The target is the conjugal transfer protein TraD from Fusobacterium.

Target sequence: MNLRKITIKERQQQIWENKKQRRARAKKLLRLGLALEVTQLFIYSQEIILGHLFQFKKVVPMDQEKFKLYGEEILKEIDRHDEAVISTLTREEKKARNHKLITYGALFEIAGVTEVNLAIMLGYLDRLHGKENSYRNFCYQEGRIYFLKNDKK

Starting minibinder: DAEIERLIGELARIIRAAAQYADENPELAKRSNGYGMFGANPELDREYHAVFRRLIRARLRQR

Co-folded model of the target and the binder:
């Protein structure tokens, strides 16, 4: 393409495409945050959740199949769960919840697991409840190391 | 299945109870690691998880 001035129409199209991409990302992150909510992982810190997500790369295919079977049944409930929660919230509370879901959904981007099959991920997430305290402490340290290295300083 | 329907109803009840508790205890809701209605009442969180696991197991038996 030759160097030329971008027309007003071309500039407007680029702005629209950028907005569309941001909406698509927000929708994906919202869904991942909802996965954390439905599996009750919000009782854990962001460090523990992130540390657990970091360990997903160690999951062998056979274990992924087991997580998928369990997670497919969770997936059948995820929309009903969302509707039930929404029915208890005001407009402002829904906005606050959406912000939180997106914020926690971003942990999946940090761990590089946004494209994992959602049923597999749901089964994997739920497994955190059955782990020993030593595992959760390990996850905390892994997540804390990440946040310290990426401190806003 | 009557058990699955009962468990679904129980989950909805617990969600409403957790939301009511958070409304009645706004400082606990703010301090908890939970967001929205969860995290303010550990007993309701444990009950929700127990019922949820029962529901998932019941669905797995039907596969």
């Amino acid at each position: 393409m030759n160097l030329r001035k971008i027309t007003i129409k071309e500039r407007q199209q680029q702005i629209w495409e950028n907005k569309k991409q941001r909406r698509a990302r927000a929708k994906k992150l919202l869904r991942l945050g909802l996965a954390l909510e439905v599996t009750q992982l919000f009782i854990y810190s962001q460090e523990i959740i992130l540390g657990h997500l970091f360990q997903f790369k160690k999951v062998v295919p056979m274990d992924q199949e087991k997580f998928k079977l369990y997670g497919e049944e969770i997936l059948k409930e995820i929309d009903r769960h969302d509707e039930a929660v929404i029915s208890t919230l005001t407009r402002e509370e829904k906005k606050a919840r959406n912000h939180k879901l997106i914020t926690y959904g971003a942990l999946f981007e940090i761990a590089g697991v946004t494209e994992v099959n959602l049923a597999i991920m749901l089964g994997y997430l739920d497994r955190l409840h059955g782990k020993e305290n030593s595992y959760r402490n390990f996850c905390y340290q892994e997540g804390r190391i990440y946040f310290l290295k990426n401190d806003k300083k | 299945d009557a058990e699955i329907e009962r468990l679904i109803g129980e989950l909805a009840r617990i969600i409403r109870a957790a939301a009511q508790y958070a409304d009645e205890n706004p400082e606990l809701a703010k301090r908890s690691n939970g967001y929205g209605m969860f995290g303010a009442n550990p007993e309701l969180d444990r009950e929700y998880h127990a019922v949820f696991r029962r529901l998932i197991r019941a669905r797995l038996r039907q596969r």

Every structure and outcome here is a prediction, and none rests on a binding measurement.

What does Y35→F, in the binder's loop, do to the design?

Result: The mutant ranks about level with the starting design, which remains the parent. Tyrosine lies against target K100, while phenylalanine also reaches E37, F42, R97 and L101. The wider contact brings no clear benefit, and the hydroxyl appears dispensable.

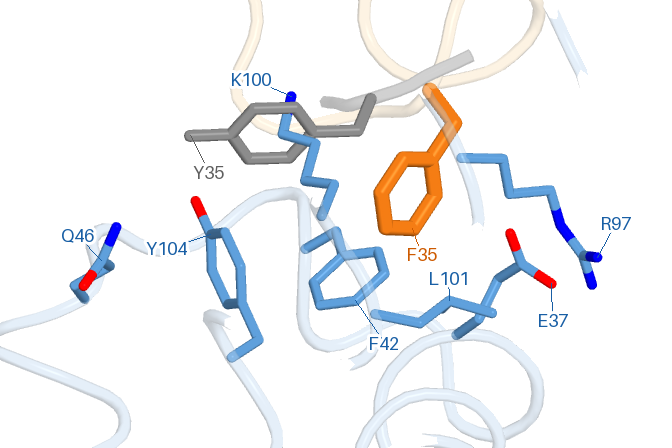
Y35→F, with the old side chain in gray, the new in orange, and target residues including E37, F42, R97 and K100 in blue. Here and below, any dashes link polar atoms that lie close in one sampled model; some don't hold up in repeat predictions, and the text doesn't count them.

How does R59→Y, in binder helix 3, fare?

Result: It scores far below the parent. Arginine rests against target E73 and forms a salt bridge with E77, though near the positive R80. The mutant cannot be placed reliably, so the value of that charge pair is only an inference.

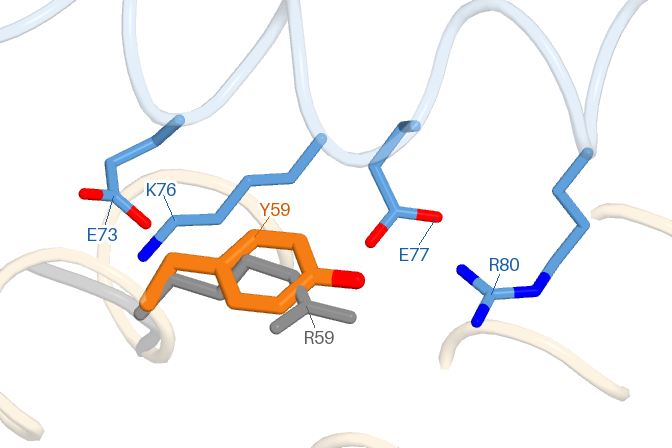
R59→Y laid onto the parent's pose, beside target E73, K76, E77 and R80.

What follows from D45→S, also in helix 3?

Result: The mutant ranks far better and becomes the parent. Aspartate only grazes target I43, whereas serine hydrogen-bonds to Q40. Binder F38 also settles against target Q40, and binder H49 gains a hydrogen bond to target D126. A small, neutral hydroxyl probably lets this region fit more closely.

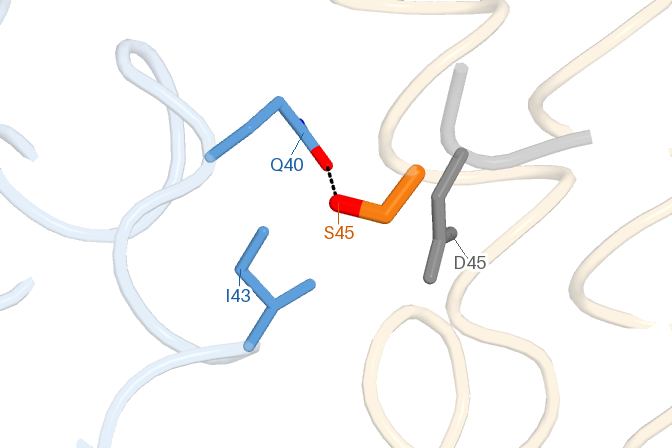
D45→S with target Q40 and I43.

With S45 in place, how does F52→V + R59→M in helix 3 compare?

Result: The pair greatly underperforms the parent in silico. No dependable pose emerges. In the parent, F52 sits against target V38, I74 and E77, and R59 pairs with target E77. Valine is smaller and methionine uncharged, so either could be responsible.

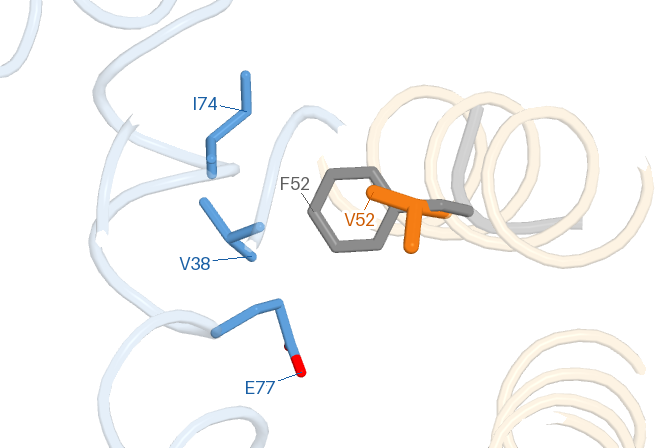
F52→V superimposed on the parent's pose, with target V38, I74 and E77.

What about R53→Q on the same helix?

Result: It ranks worse than the parent. Arginine only brushes target Y70 and D126 in this parent, while glutamine hydrogen-bonds to D126. These contacts do not explain the drop, although a positive charge near the acidic D126 may matter.

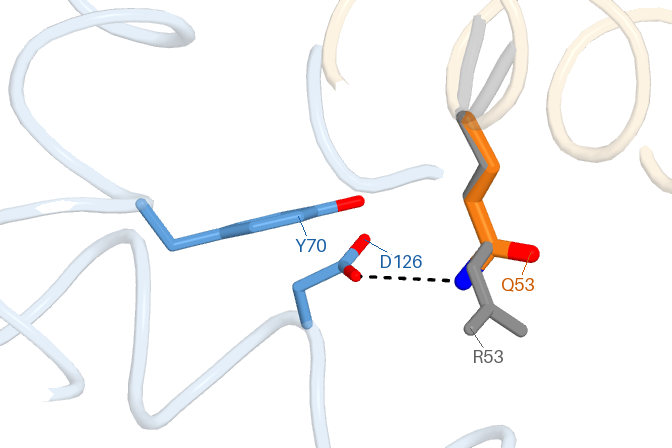
R53→Q beside target Y70 and D126.

How does the design respond to D23→W in binder helix 1?

Result: The mutant scores far below the parent. Aspartate sits near target E93, another negative charge. Tryptophan removes that repulsion but hardly meets E93, and a bulky ring may be ill suited to this polar spot.

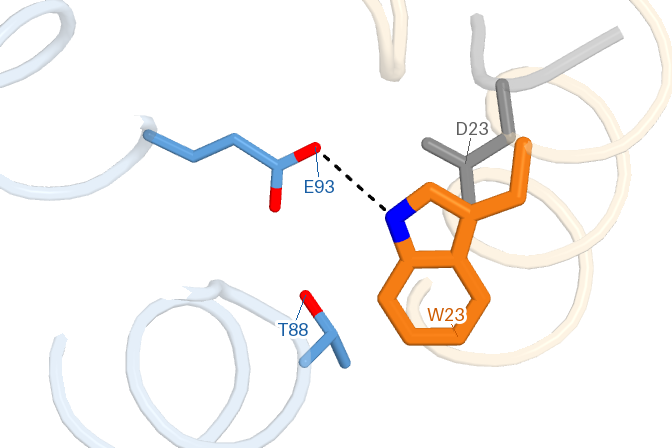
D23→W with target T88 and E93.

What happens with Y48→A in helix 3?

Result: It ranks far worse than the parent. Tyrosine leans on target Q40 and hydrogen-bonds to H81, whereas alanine holds no lasting contact. The binder shifts, and its Y35 loses a hydrogen bond to target E37 and contact with R97, suggesting that the ring helps seat the binder.

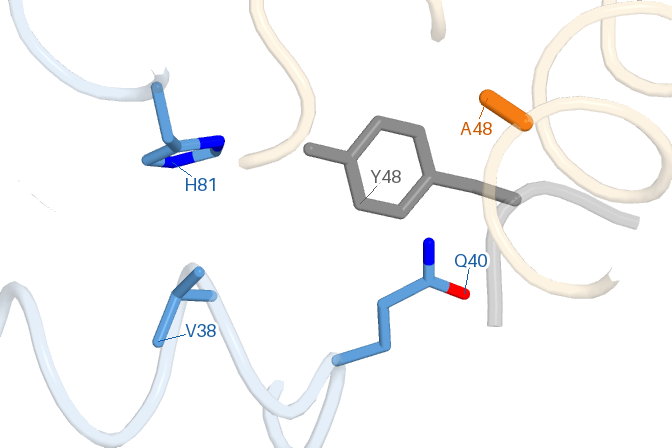
Y48→A with target V38, Q40 and H81.

Where does the helix 3 pair F52→W + R59→H land?

Result: It scores far below the parent. The mutant has no trustworthy pose. Tryptophan may crowd the patch at target V38 and I74 that F52 fills, and the mostly neutral histidine may not replace the salt bridge to target E77. Their effects cannot be separated.

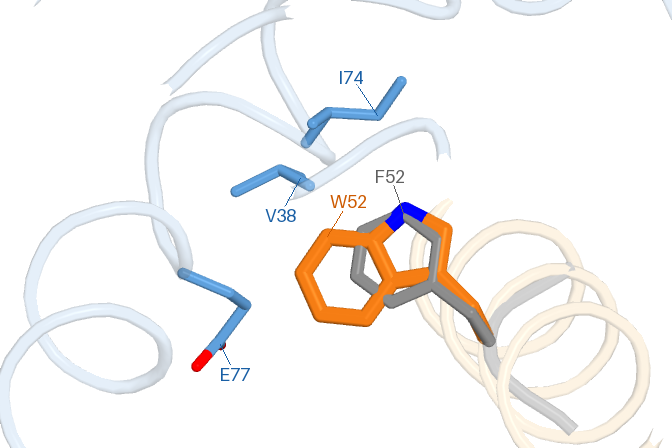
F52→W with target V38, I74 and E77.

What does I8→R + D23→R do in helix 1?

Result: This mutant outperforms the parent in silico and replaces it, carrying S45 along. Like isoleucine, R8 lies against target R80, but it adds a salt bridge to E77 despite that positive neighbour. R23 turns repulsion from target E93 into a salt bridge and hydrogen-bonds to the T88 backbone. Binder I15 takes over from A19 against target T88, while binder Y35 loses its hydrogen bond to target E37. Charge matching plausibly explains the gain, but neither mutation can be credited alone.

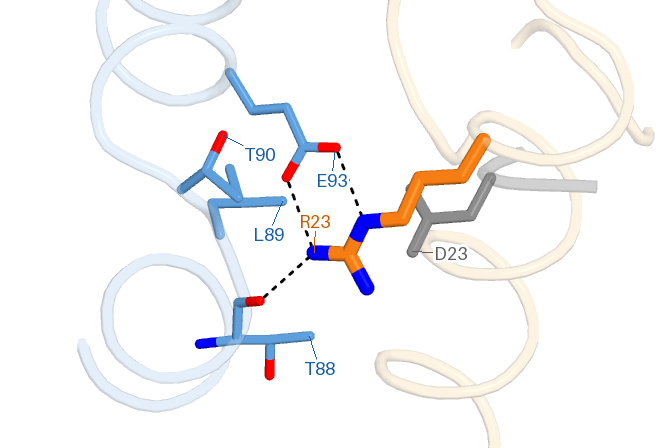
D23→R with target T88, L89, T90 and E93.

How does I15→L, in helix 1, compare with this parent?

Result: The two rank about the same, and the parent stays. Leucine keeps isoleucine's contacts with target A84 and V85 but loses T88, while the backbone of binder S32 gains a hydrogen bond to target K100. Either aliphatic shape seems to fit.

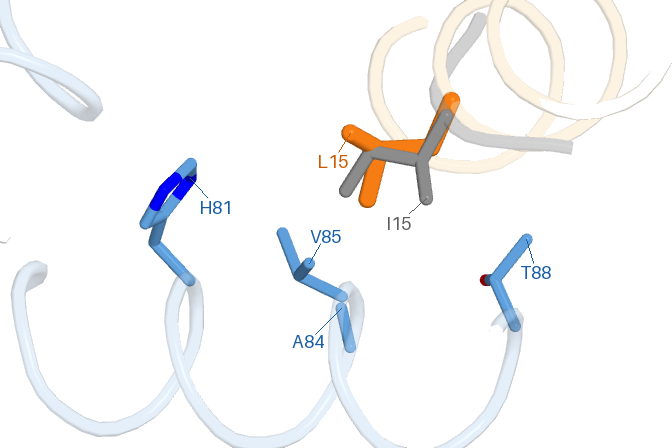
I15→L with target H81, A84, V85 and T88.

What comes of R8→K + S45→A, in helices 1 and 3?

Result: The mutant scores below the parent. Lysine stays against the positive target R80 without arginine's bridge to E77, and alanine cannot make serine's hydrogen bond to target Q40. Binder F38 also leaves target H81. Any of these losses could contribute.

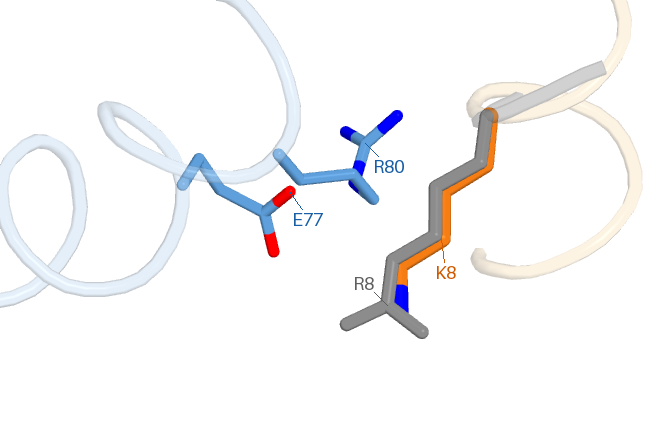
R8→K beside target E77 and R80.

How does Y48→F in helix 3 fare?

Result: The ranking is essentially unchanged, and Y48 is retained. Phenylalanine gives up the hydrogen bond to target H81 but still rests against Q40 and H81. The ring therefore seems to matter more than its hydroxyl.

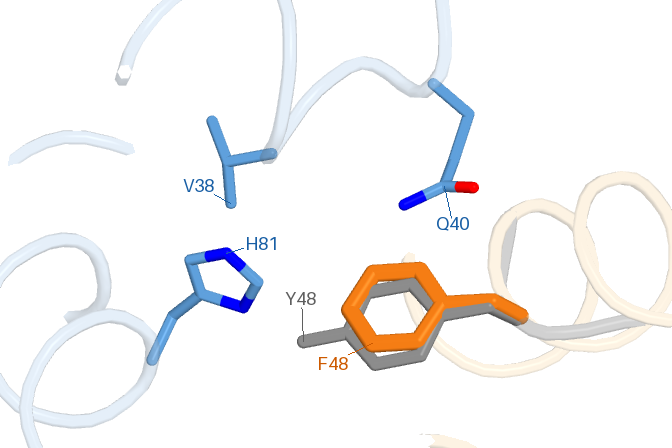
Y48→F with target V38, Q40 and H81.

What is the effect of R53→Y + L55→K in helix 3?

Result: In silico, the pair underperforms the parent by a wide margin. Tyrosine presses on target Y70, which arginine only skims, and lysine adds a salt bridge to target E77, where leucine simply rests. Elsewhere, binder I15, R23 and Y35 lose their packing against target T88, E93 and A96 respectively, although other contacts form. That rearrangement may outweigh the local gains, and neither mutation can be singled out.

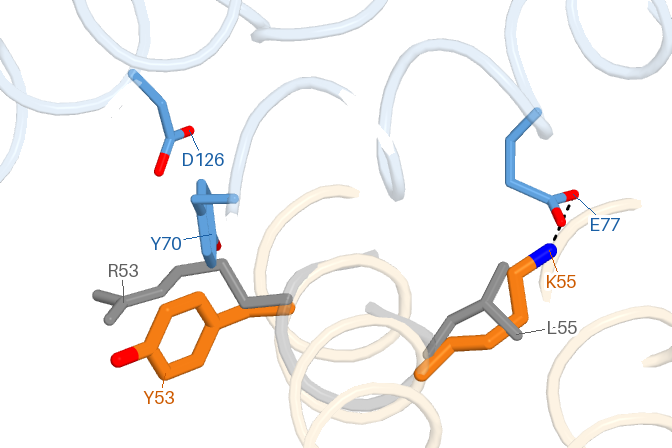
R53→Y + L55→K with target Y70, E77 and D126.

Where does R16→L, in helix 1, rank?

Result: It is about even with the parent and is not carried forward. Both side chains merely graze target T88, which suggests that this position contributes little.

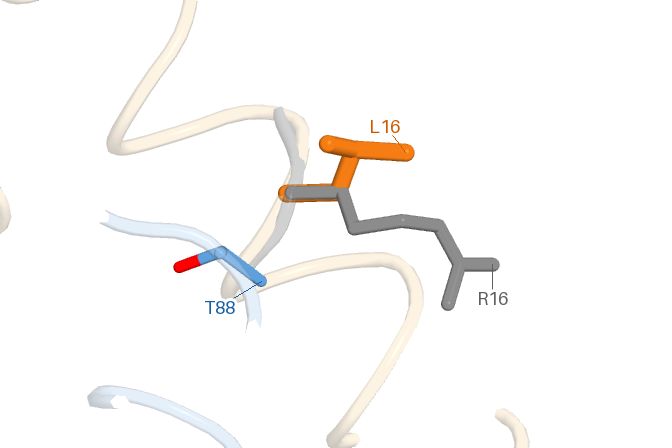
R16→L beside target T88.

What does Y48→S do in helix 3?

Result: The mutant ranks worse than the parent. Serine scarcely reaches target Q40 and loses tyrosine's hold on H81. Binder R23, Y35 and F38 also lose packing contacts. As with alanine, the missing ring is the likely cause.

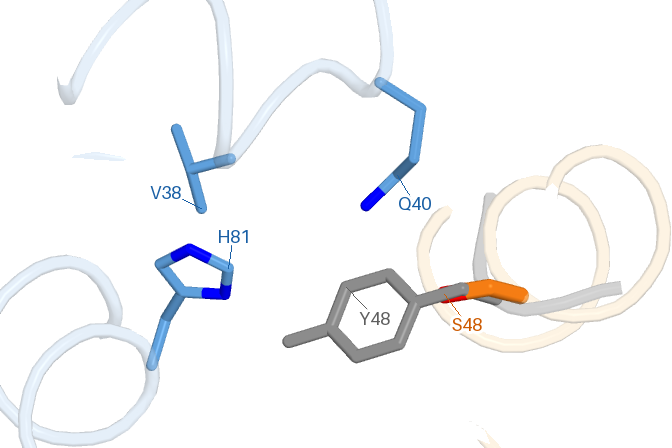
Y48→S with target V38, Q40 and H81.

How does R63→K, at the binder's C-terminus, compare?

Result: It scores about level with the parent, which is kept. Arginine forms salt bridges with target E72 and E73 and a hydrogen bond to the L69 backbone. Lysine keeps the E73 pairing and sits near the positive target K76. A positive charge may be enough here.

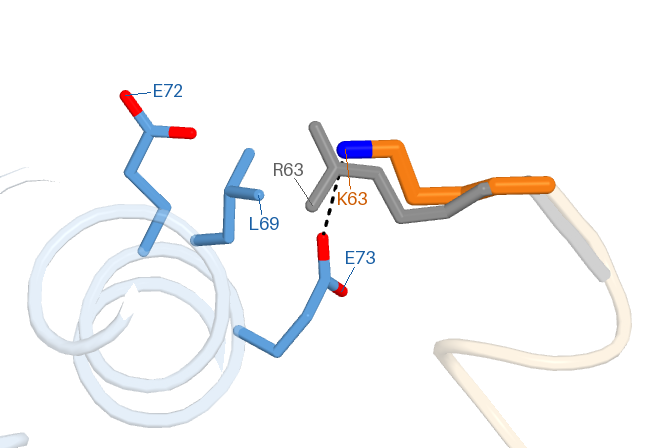
R63→K with target L69, E72 and E73.

The best design overall carries I8→R + D23→R + D45→S. It ranks far better than the start, and its interface is predicted with confidence.

Final sequence: DAEIERLRGELARIIRAAAQYARENPELAKRSNGYGMFGANPELSREYHAVFRRLIRARLRQR

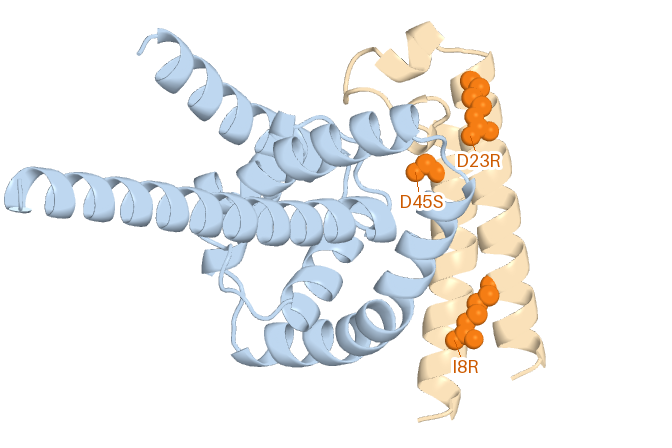
The final complex, with the target in pale blue, the binder in pale orange, and the side chains that differ from the start as orange spheres.

What, then, does this target want from a binder? The predictions favor a small hydrogen-bonding serine at binder position 45, facing target Q40, and an aromatic ring at 48, against target Q40 and H81. They also favor arginines at binder positions 8 and 23, introduced together, pairing with target E77 and E93.

Along binder helix 3, F52, I56 and L60 cover the target surface around V38, Y70 and I74, although I56 and L60 go untested. Binder R59 and the terminal R63 meet the acidic target stretch of E72, E73 and E77. The binder tolerates leucine at 15 or 16, phenylalanine at 35 or 48, and lysine at 63.

The predictions disfavor small side chains at binder position 48, aspartate at 45, tryptophan at 23, glutamine at 53 and tyrosine at 59. They also argue against the paired replacements tried at 52 and 59, at 53 and 55, and at 8 and 45.